The target was flagellar protein FlbD from Micrococcales, possibly a single domain of it.

Target sequence: MIVLTRLNHSRFAVNPDLIERVQAAPDTTITLVDGATFVVTESMNKVIEEITDFRARVLATAAVLSRADDPQEER

Starting nanobody, numbered sequentially along the chain: QVQLQESGGGLVQPGGSLRLSCAASGFTFGLYVFGWFRQAPGKEREFVAASNLRIRSTNYADSVKGRFTISTDNAKNTVYLQMNSLNSGDTAVYYCAAELSPLIINLDEEDYEYWGQGTQVTVSS

Here is the predicted structure of the unmutated complex.
């Protein structure tokens, strides 16, 4: 999950796979697959960076687990 | 009519383990995010862990990641917090909390609608 911050400074964790779209006009708005909408303090570029870093970390962890032992280990 | 009731707190030695329970009576279990918060003396209440059953996701505070595990038993309407490798920094009152299940996990206490009474965990020094 990635952590984002509302305009009132409350924080939430969201699975990037549940994000349908990210828009900026001018505040960054996150729309989830269920239609729920969140206005966040992070810029659109920052949100994209966090999603990219999360997915990069998932791939790096999977590579380490595969090299450590069983190439049959998924996830 | 809804109620959260924590149990399982107590005195434990450093490096020890403890399992907290939260009975979630009156809830349609699985429609809620269940979380654990803690408050040390003189400090603000802080997020520890939460489970969102709708999206099958959990989240942990960095200070407890790898040592604590949140789990649920739907048949018993009970939430657990398994606490391992305890240290003096874990001494606090632990609270069970609940919020109607969004697709997220809120990390701040003001977003949770229901609270238990708390259970004391003391790690002896």
């Amino acid at each position: 999950m990635i952590v984002l911050t509302r305009l009132n400074h409350s924080r939430f964790a969201v699975n990037p796979d549940l994000i349908e779209r990210v828009q900026a006009a001018p505040d960054t708005t996150i729309t989830l697959v269920d239609g729920a909408t969140f206005v966040v303090t992070e810029s659109m570029n920052k949100v994209i960076e966090e999603i990219t870093d999360f997915r990069a970390r998932v791939l790096a962890t999977a590579a380490v687990l595969s090299r450590a032992d069983d190439p049959q280990e998924e996830r | 009519q809804v109620q959260l009731q924590e149990s399982g707190g107590g005195l434990v030695q450093p490096g020890g383990s403890l399992r907290l329970s939260c009975a979630a009576s009156g809830f349609t279990f699985g429609l809620y995010v269940f979380g654990w918060f803690r408050q040390a003396p003189g400090k603000e209440r802080e997020f520890v862990a939460a489970s969102n059953l709708r999206i099958r996701s959990t989240n942990y505070a960095d200070s407890v990641k790898g040592r604590f595990t949140i789990s649920t038993d739907n048949a018993k309407n009970t939430v657990y917090l398994q606490m391992n490798s305890l240290n003096s920094g874990d001494t606090a009152v632990y609270y069970c909390a609940a919020e109607l299940s969004p697709l997220i996990i809120n990390l701040d206490e003001e977003d949770y609608e229901y609270w238990g009474q708390g259970t004391q965990v003391t790690v002896s020094s």

All structures and binding effects here were predicted rather than measured, and experiments might show otherwise.

The mutant Ile55Trp/Ile104His/Ile105Tyr/Asp111Gln was predicted to weaken binding greatly and could not be placed reliably on the target. In the starting design, Ile55 in CDR2 touched target Leu18. In CDR3, Ile104 lay against target Phe12, Val14 and Phe38, Ile105 against Met1, and Asp111 formed a salt bridge with Arg6. Added bulk, a polar histidine on a hydrophobic patch and the lost charge could each have contributed.

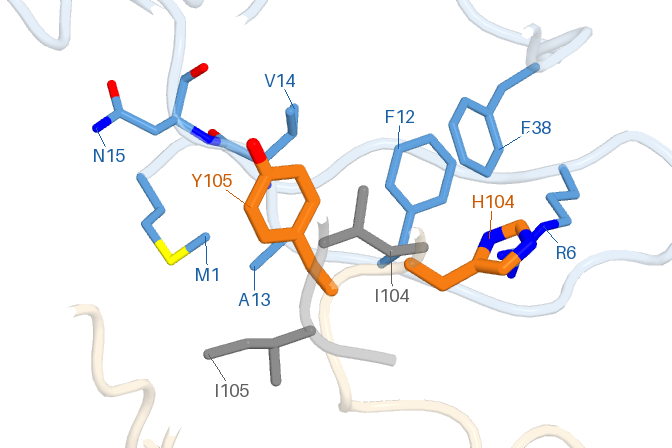
Ile104His and Ile105Tyr overlaid on the earlier pose near target Met1, Phe12, Val14 and Phe38, with old side chains gray, new ones orange and target residues blue. The close-ups each come from a single predicted structure, whose polar contacts are dashed; a bond that most other predictions lack is treated as absent in the text.

Ile105Leu/Asp111Tyr was a far poorer predicted binder, with no dependable pose. Ile105 had formed a backbone hydrogen bond with target Ala13, an extended arrangement that β-branched isoleucine may support better than leucine. Tyrosine could not replace the charge that Asp111 offered target Arg6.

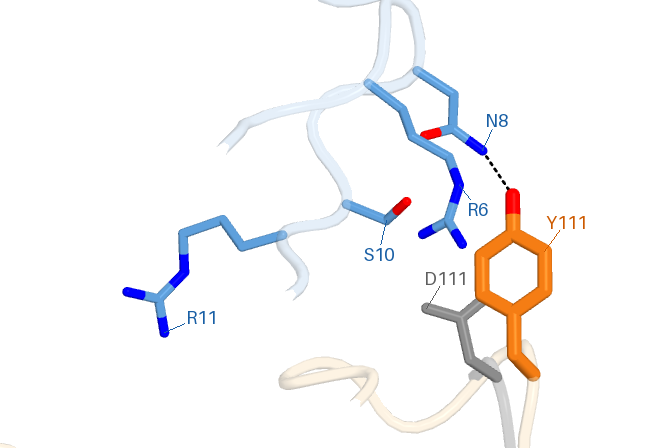
Asp111Tyr near target Arg6, Ser10 and Arg11.

Leu103Tyr/Leu107Arg was computed to be strongly unfavorable, and its position on the target was uncertain. In CDR3, Leu103 had rested on target Leu32 and Asp34, and Leu107 on Val3, Arg11 and Phe12. Arginine would bring positive charge to a largely nonpolar site beside target Arg11, though the larger tyrosine may also have mattered.

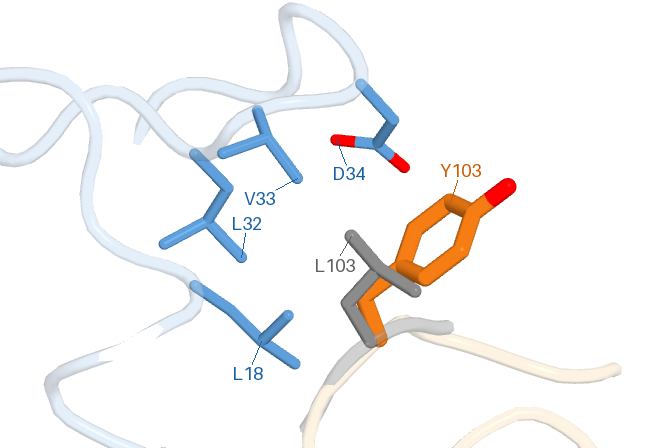
Leu103Tyr overlaid on the earlier pose near target Leu18, Leu32 and Asp34.

Arg54His alone made the nanobody much less likely to bind, by the model, and left no credible complex. Arg54 in CDR2 had only grazed target Asp34. Longer-range attraction or support of the loop might have been lost, but so faint a contact did not explain the size of the effect.

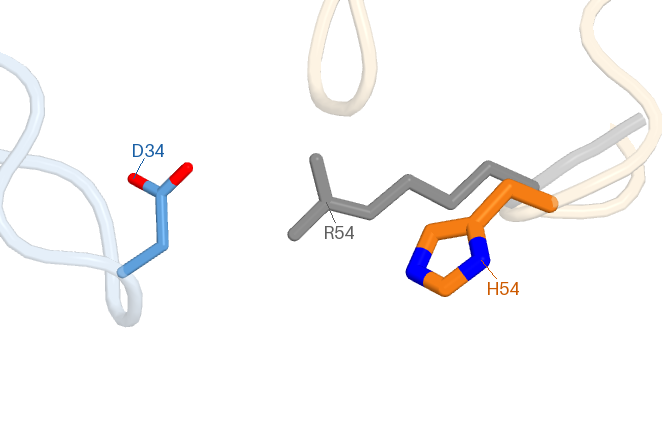
Arg54His overlaid on the earlier pose near target Asp34.

Leu107Tyr was predicted to be very harmful, and the binding mode became unclear. Leu107 had both fitted against target Val3, Arg11 and Phe12 and hydrogen-bonded to Arg11 through its backbone. A larger, rigid ring probably could not occupy this site without displacing that backbone.

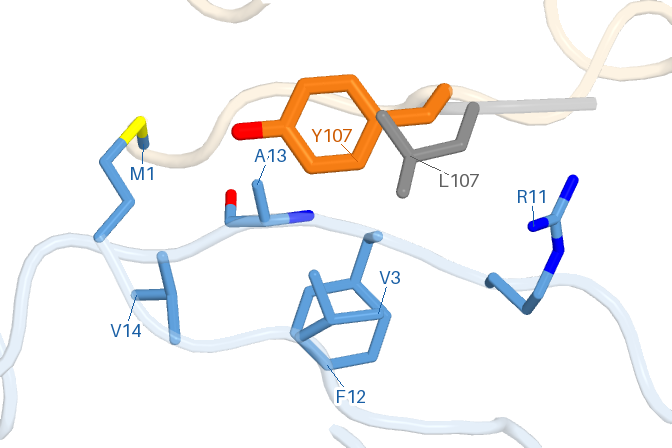
Leu107Tyr overlaid on the earlier pose near target Val3, Arg11 and Phe12.

For Leu103Met/Ile105Thr/Leu107Pro/Asp111Tyr, predicted binding fell sharply and no reliable pose emerged. Proline lacks an amide hydrogen and would probably disrupt the backbone pairing of position 107 with target Arg11. The mutant also offered less nonpolar surface to target Met1, altered the packing on Leu32 and removed the charge facing Arg6, so no single cause could be assigned.

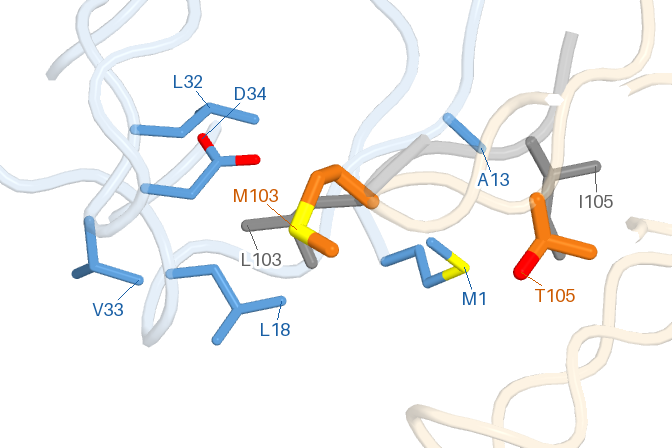
Leu103Met and Ile105Thr overlaid on the earlier pose near target Met1, Ala13 and Leu32.

Arg54Lys/Thr58Val/Leu103Arg/Asn106Thr was also a much poorer predicted binder, without a trustworthy pose. The CDR2 residues Arg54 and Thr58 had made only marginal contact with target Asp34 and Met1, respectively. In CDR3, arginine placed a charge where Leu103 had met target Leu32, and threonine may have been unable to reproduce the hydrogen bond from Asn106 to target Arg6.

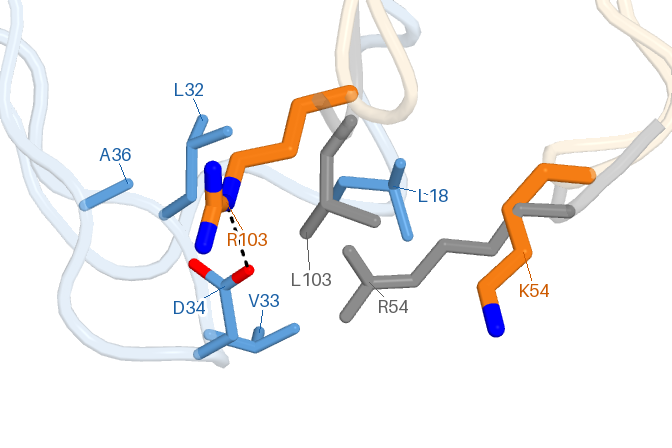
Leu103Arg and Arg54Lys near target Leu18, Leu32 and Asp34.

Glu113Asp was predicted to strengthen binding greatly and became the current lead. Neither side chain at this CDR3 position touched the target consistently, so the contacts did not account for the gain. The shorter acid may have favored the bound shape of the loop.

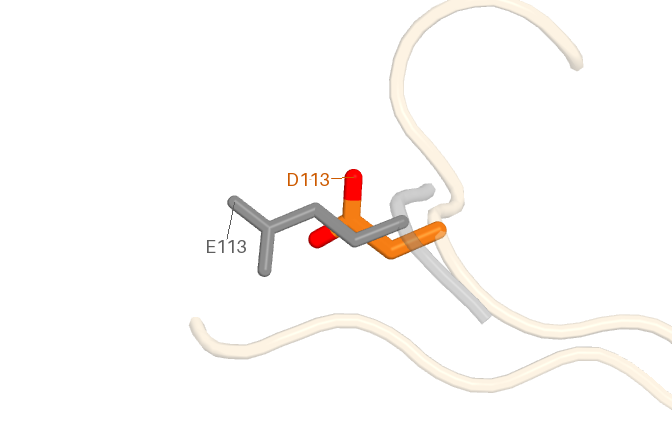
Glu113Asp, with no target residue close enough to be drawn.

Leu53Ser/Ser101Ala/Pro102Asp/Asp108Glu, made on that lead, was computed to be highly unfavorable and gave no convincing complex. Leu53 and Ser101 had no stable target contacts, while Pro102 brushed target Asp34, which an aspartate might repel. Asp108 had formed a salt bridge with target Arg11 and a hydrogen bond to its backbone, a geometry that the longer glutamate might not preserve.

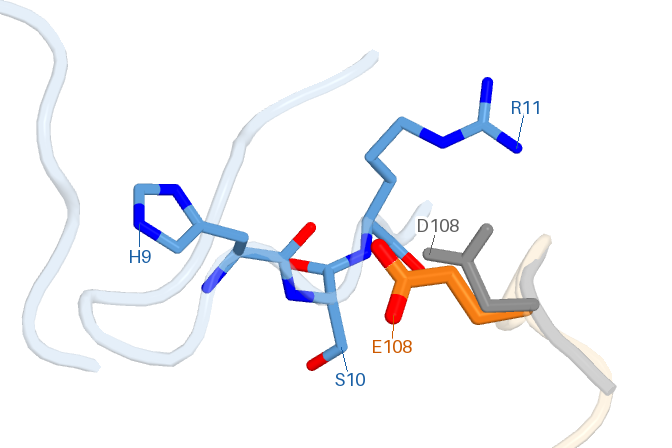
Asp108Glu overlaid on the earlier pose near target His9, Ser10 and Arg11.

Val33Thr/Asn59Ile was a better predicted binder, and both substitutions were carried forward. Binder position 33, in CDR1, made no persistent target contact before or after. In CDR2, Ile59 touched target Ala13 more lightly than Asn59 had, and Ile55 lost its contact with target Leu18. These changes offered no clear reason for the improvement.

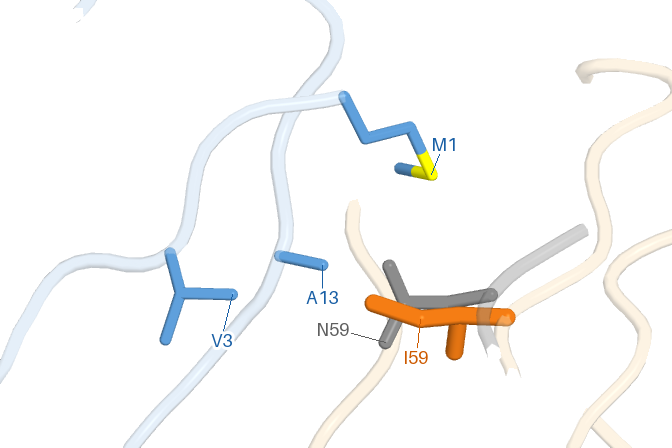
Asn59Ile near target Met1, Val3 and Ala13.

Asp108Gly/Asp111Glu was predicted to weaken binding. Glycine gave up the packing on target Ser10 and the salt bridge and hydrogen bond with Arg11. Glu111 kept its charge but lost the salt bridge to target Arg6 and the hydrogen bond to Ser10. A new hydrogen bond from binder Glu110 to target Ser10 apparently did not compensate, suggesting that the placement of the carboxylates mattered.

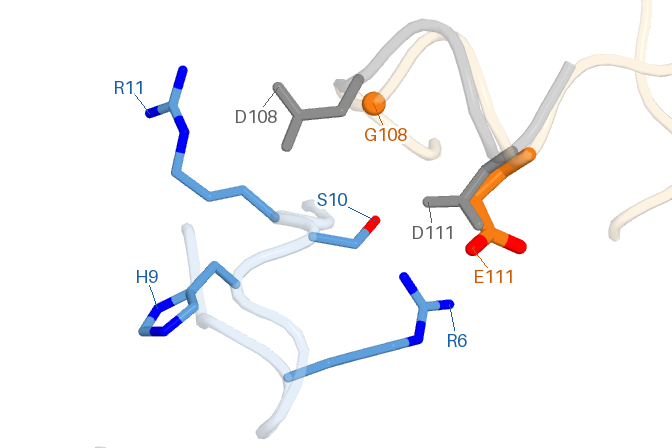
Asp108Gly and Asp111Glu near target Arg6, Ser10 and Arg11.

Ser57Ala was predicted to be harmless but offered no gain, and the current lead was kept. Both small side chains at this CDR2 position lay against target Met1, suggesting that the hydroxyl contributed little.

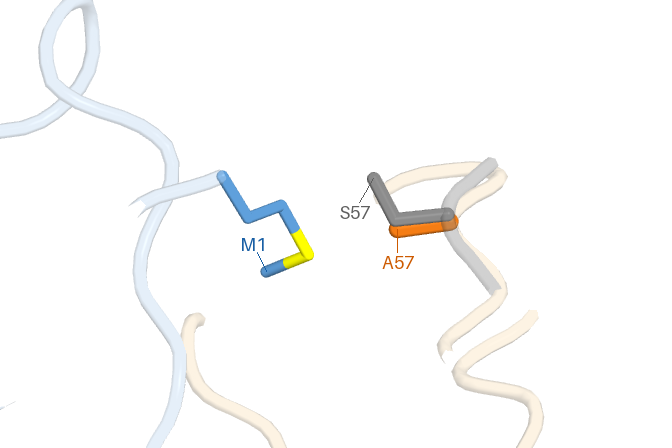
Ser57Ala beside target Met1.

With Ile59Arg/Ile105Phe, the nanobody was far less likely to bind, by the model, and its pose was unresolved. Ile59 had been in slight contact with target Ala13, while Ile105 packed against Met1 and paired with the Ala13 backbone. A long charged chain or an aromatic ring could have crowded this edge of the target strand.

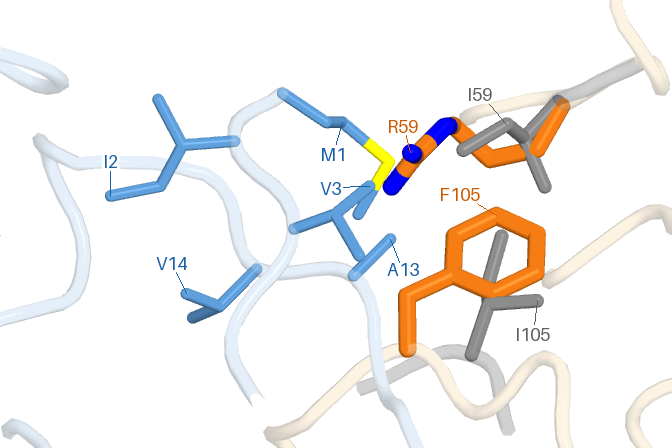
Ile105Phe and Ile59Arg overlaid on the earlier pose near target Met1, Val3 and Ala13.

Leu100Lys/Ser101Ala/Pro102Arg/Asn106Asp was computed to be favorable and became the current lead. At position 106, a hydrogen bond to target Arg6 became a salt bridge, and binder Leu107 regained a backbone hydrogen bond to target Arg11. Positions 100 and 101 still had no steady target contact, while Arg102 traded proline's faint contact with target Asp34 for a potentially repulsive approach to Arg6. The new charge pair was a plausible source of the gain, but Asn106Asp was not tested alone.

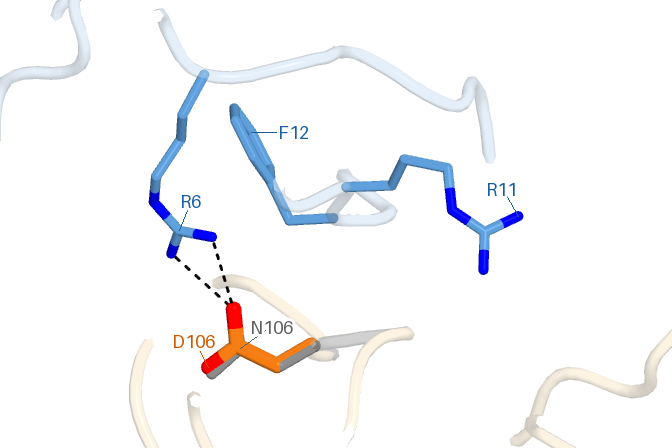
Asn106Asp near target Arg6, Arg11 and Phe12.

Leu103Pro/Asp111Leu was predicted to be severely harmful. Leu103 had covered target Leu18, Leu32 and Asp34, whereas proline reached only Leu32. Leu111 lost the salt bridge to target Arg6 and the hydrogen bond to Ser10. Binder Leu107 also lost a backbone hydrogen bond to target Arg11, and Glu110 its packing on Ser10. CDR2 gained a salt bridge from Arg54 to target Asp34 and contact between Ser57 and target Met1, but these seemed insufficient to offset the CDR3 losses.

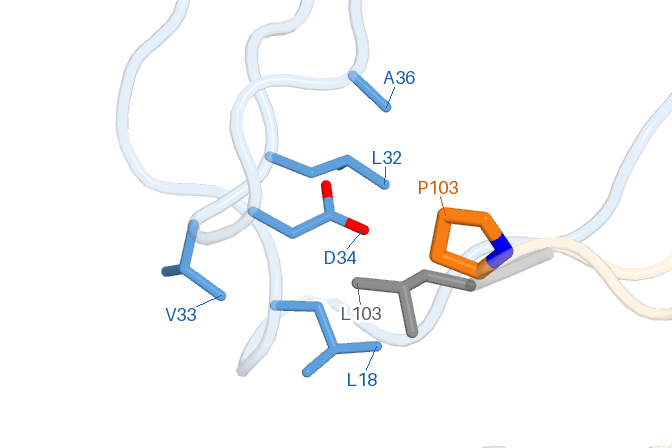
Leu103Pro near target Leu18, Leu32 and Asp34.

Thr58Ser was computed to be essentially neutral and was not retained. Threonine's marginal contact with target Met1 disappeared with the methyl group, suggesting that this CDR2 contact added little.

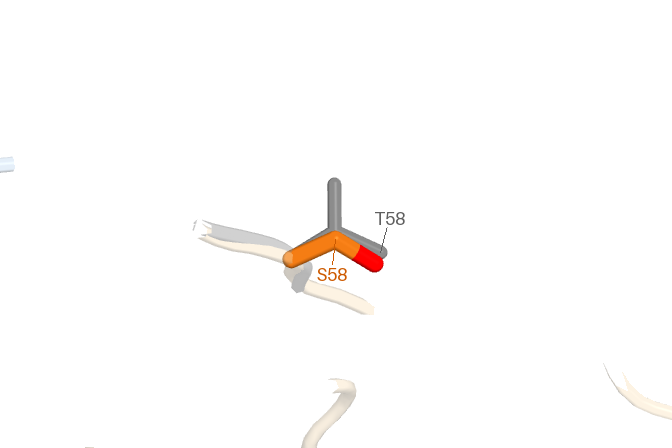
Thr58Ser, with no target residue near enough to be drawn.

Leu103Arg/Ile105Asp was predicted to weaken binding drastically, leaving no well-defined pose. Both substitutions put charges in place of aliphatic side chains, one facing target Leu18 and Leu32 and the other Met1. The cost of stripping water from these charges probably outweighed any attraction between Arg103 and target Asp34.

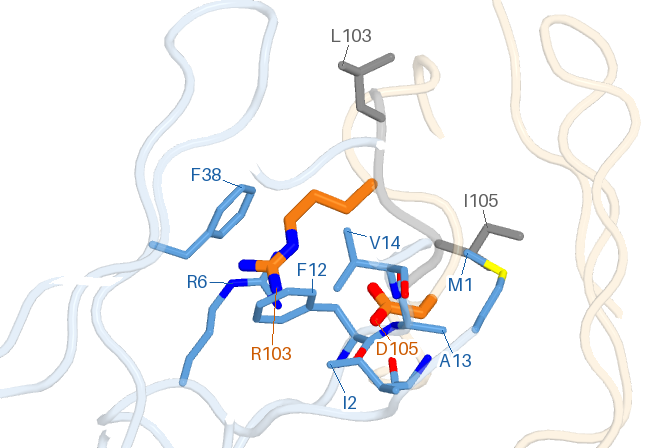
Leu103Arg and Ile105Asp overlaid on the earlier pose, with target Met1, Phe12 and Ala13 among the residues drawn.

Ile104Phe/Asp106Asn/Leu107Ile/Asp108His was a far poorer predicted binder and could not be positioned with confidence. It removed the negative charges paired with target Arg6 at position 106 and Arg11 at position 108. Positions 104 and 107 stayed hydrophobic but changed shape, possibly spoiling the fit around target Phe12. These effects could not be separated.

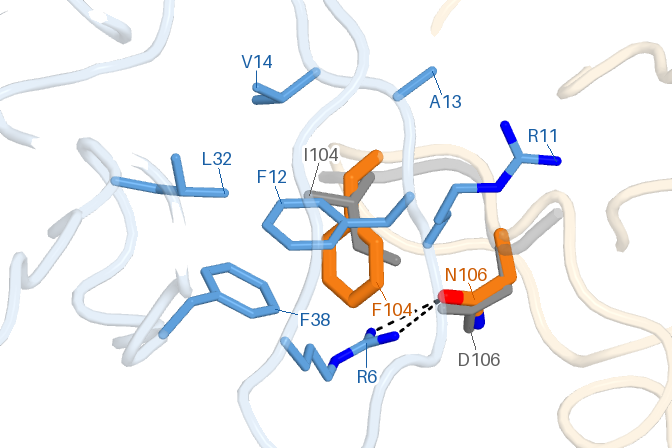
Ile104Phe and Asp106Asn near target Arg6, Phe12, Val14 and Phe38.

The best design overall carried Val33Thr/Asn59Ile/Leu100Lys/Ser101Ala/Pro102Arg/Asn106Asp/Glu113Asp. It was a far better predicted binder than the starting nanobody, with a confidently modelled interface.

Final sequence: QVQLQESGGGLVQPGGSLRLSCAASGFTFGLYTFGWFRQAPGKEREFVAASNLRIRSTIYADSVKGRFTISTDNAKNTVYLQMNSLNSGDTAVYYCAAEKARLIIDLDEEDYDYWGQGTQVTVSS

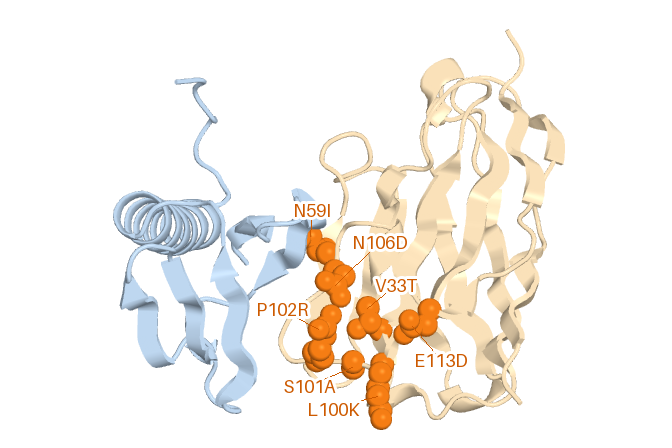
The final complex, with the target pale blue, the binder pale orange and side chains that differ from the start shown as orange spheres.

The predictions favored a CDR3 that ran along the target strand, with the backbones of Ile105 and Leu107 hydrogen-bonded to target Ala13 and Arg11, respectively. Medium-sized aliphatic side chains carried the packing: Leu103 on target Leu18 and Leu32, Ile104 on Phe12, Val14 and Phe38, Ile105 on Met1, and Leu107 on Val3, Arg11 and Phe12. Short acidic side chains suited the basic patch, with Asp106 and Asp111 paired to target Arg6, Asp108 paired to Arg11, and Asp108, Glu110 and Asp111 also meeting Ser10. Aspartate was preferred to glutamate at binder position 113 despite making no steady contact, while positions 57 and 58 tolerated small changes.

The predictions argued against aromatic, charged or proline replacements at the aliphatic positions, against lengthening or neutralizing the aspartates, and against replacing binder Arg54. Among these, only Leu107Tyr and Arg54His were tested singly, so the other cautions rested on combined substitutions.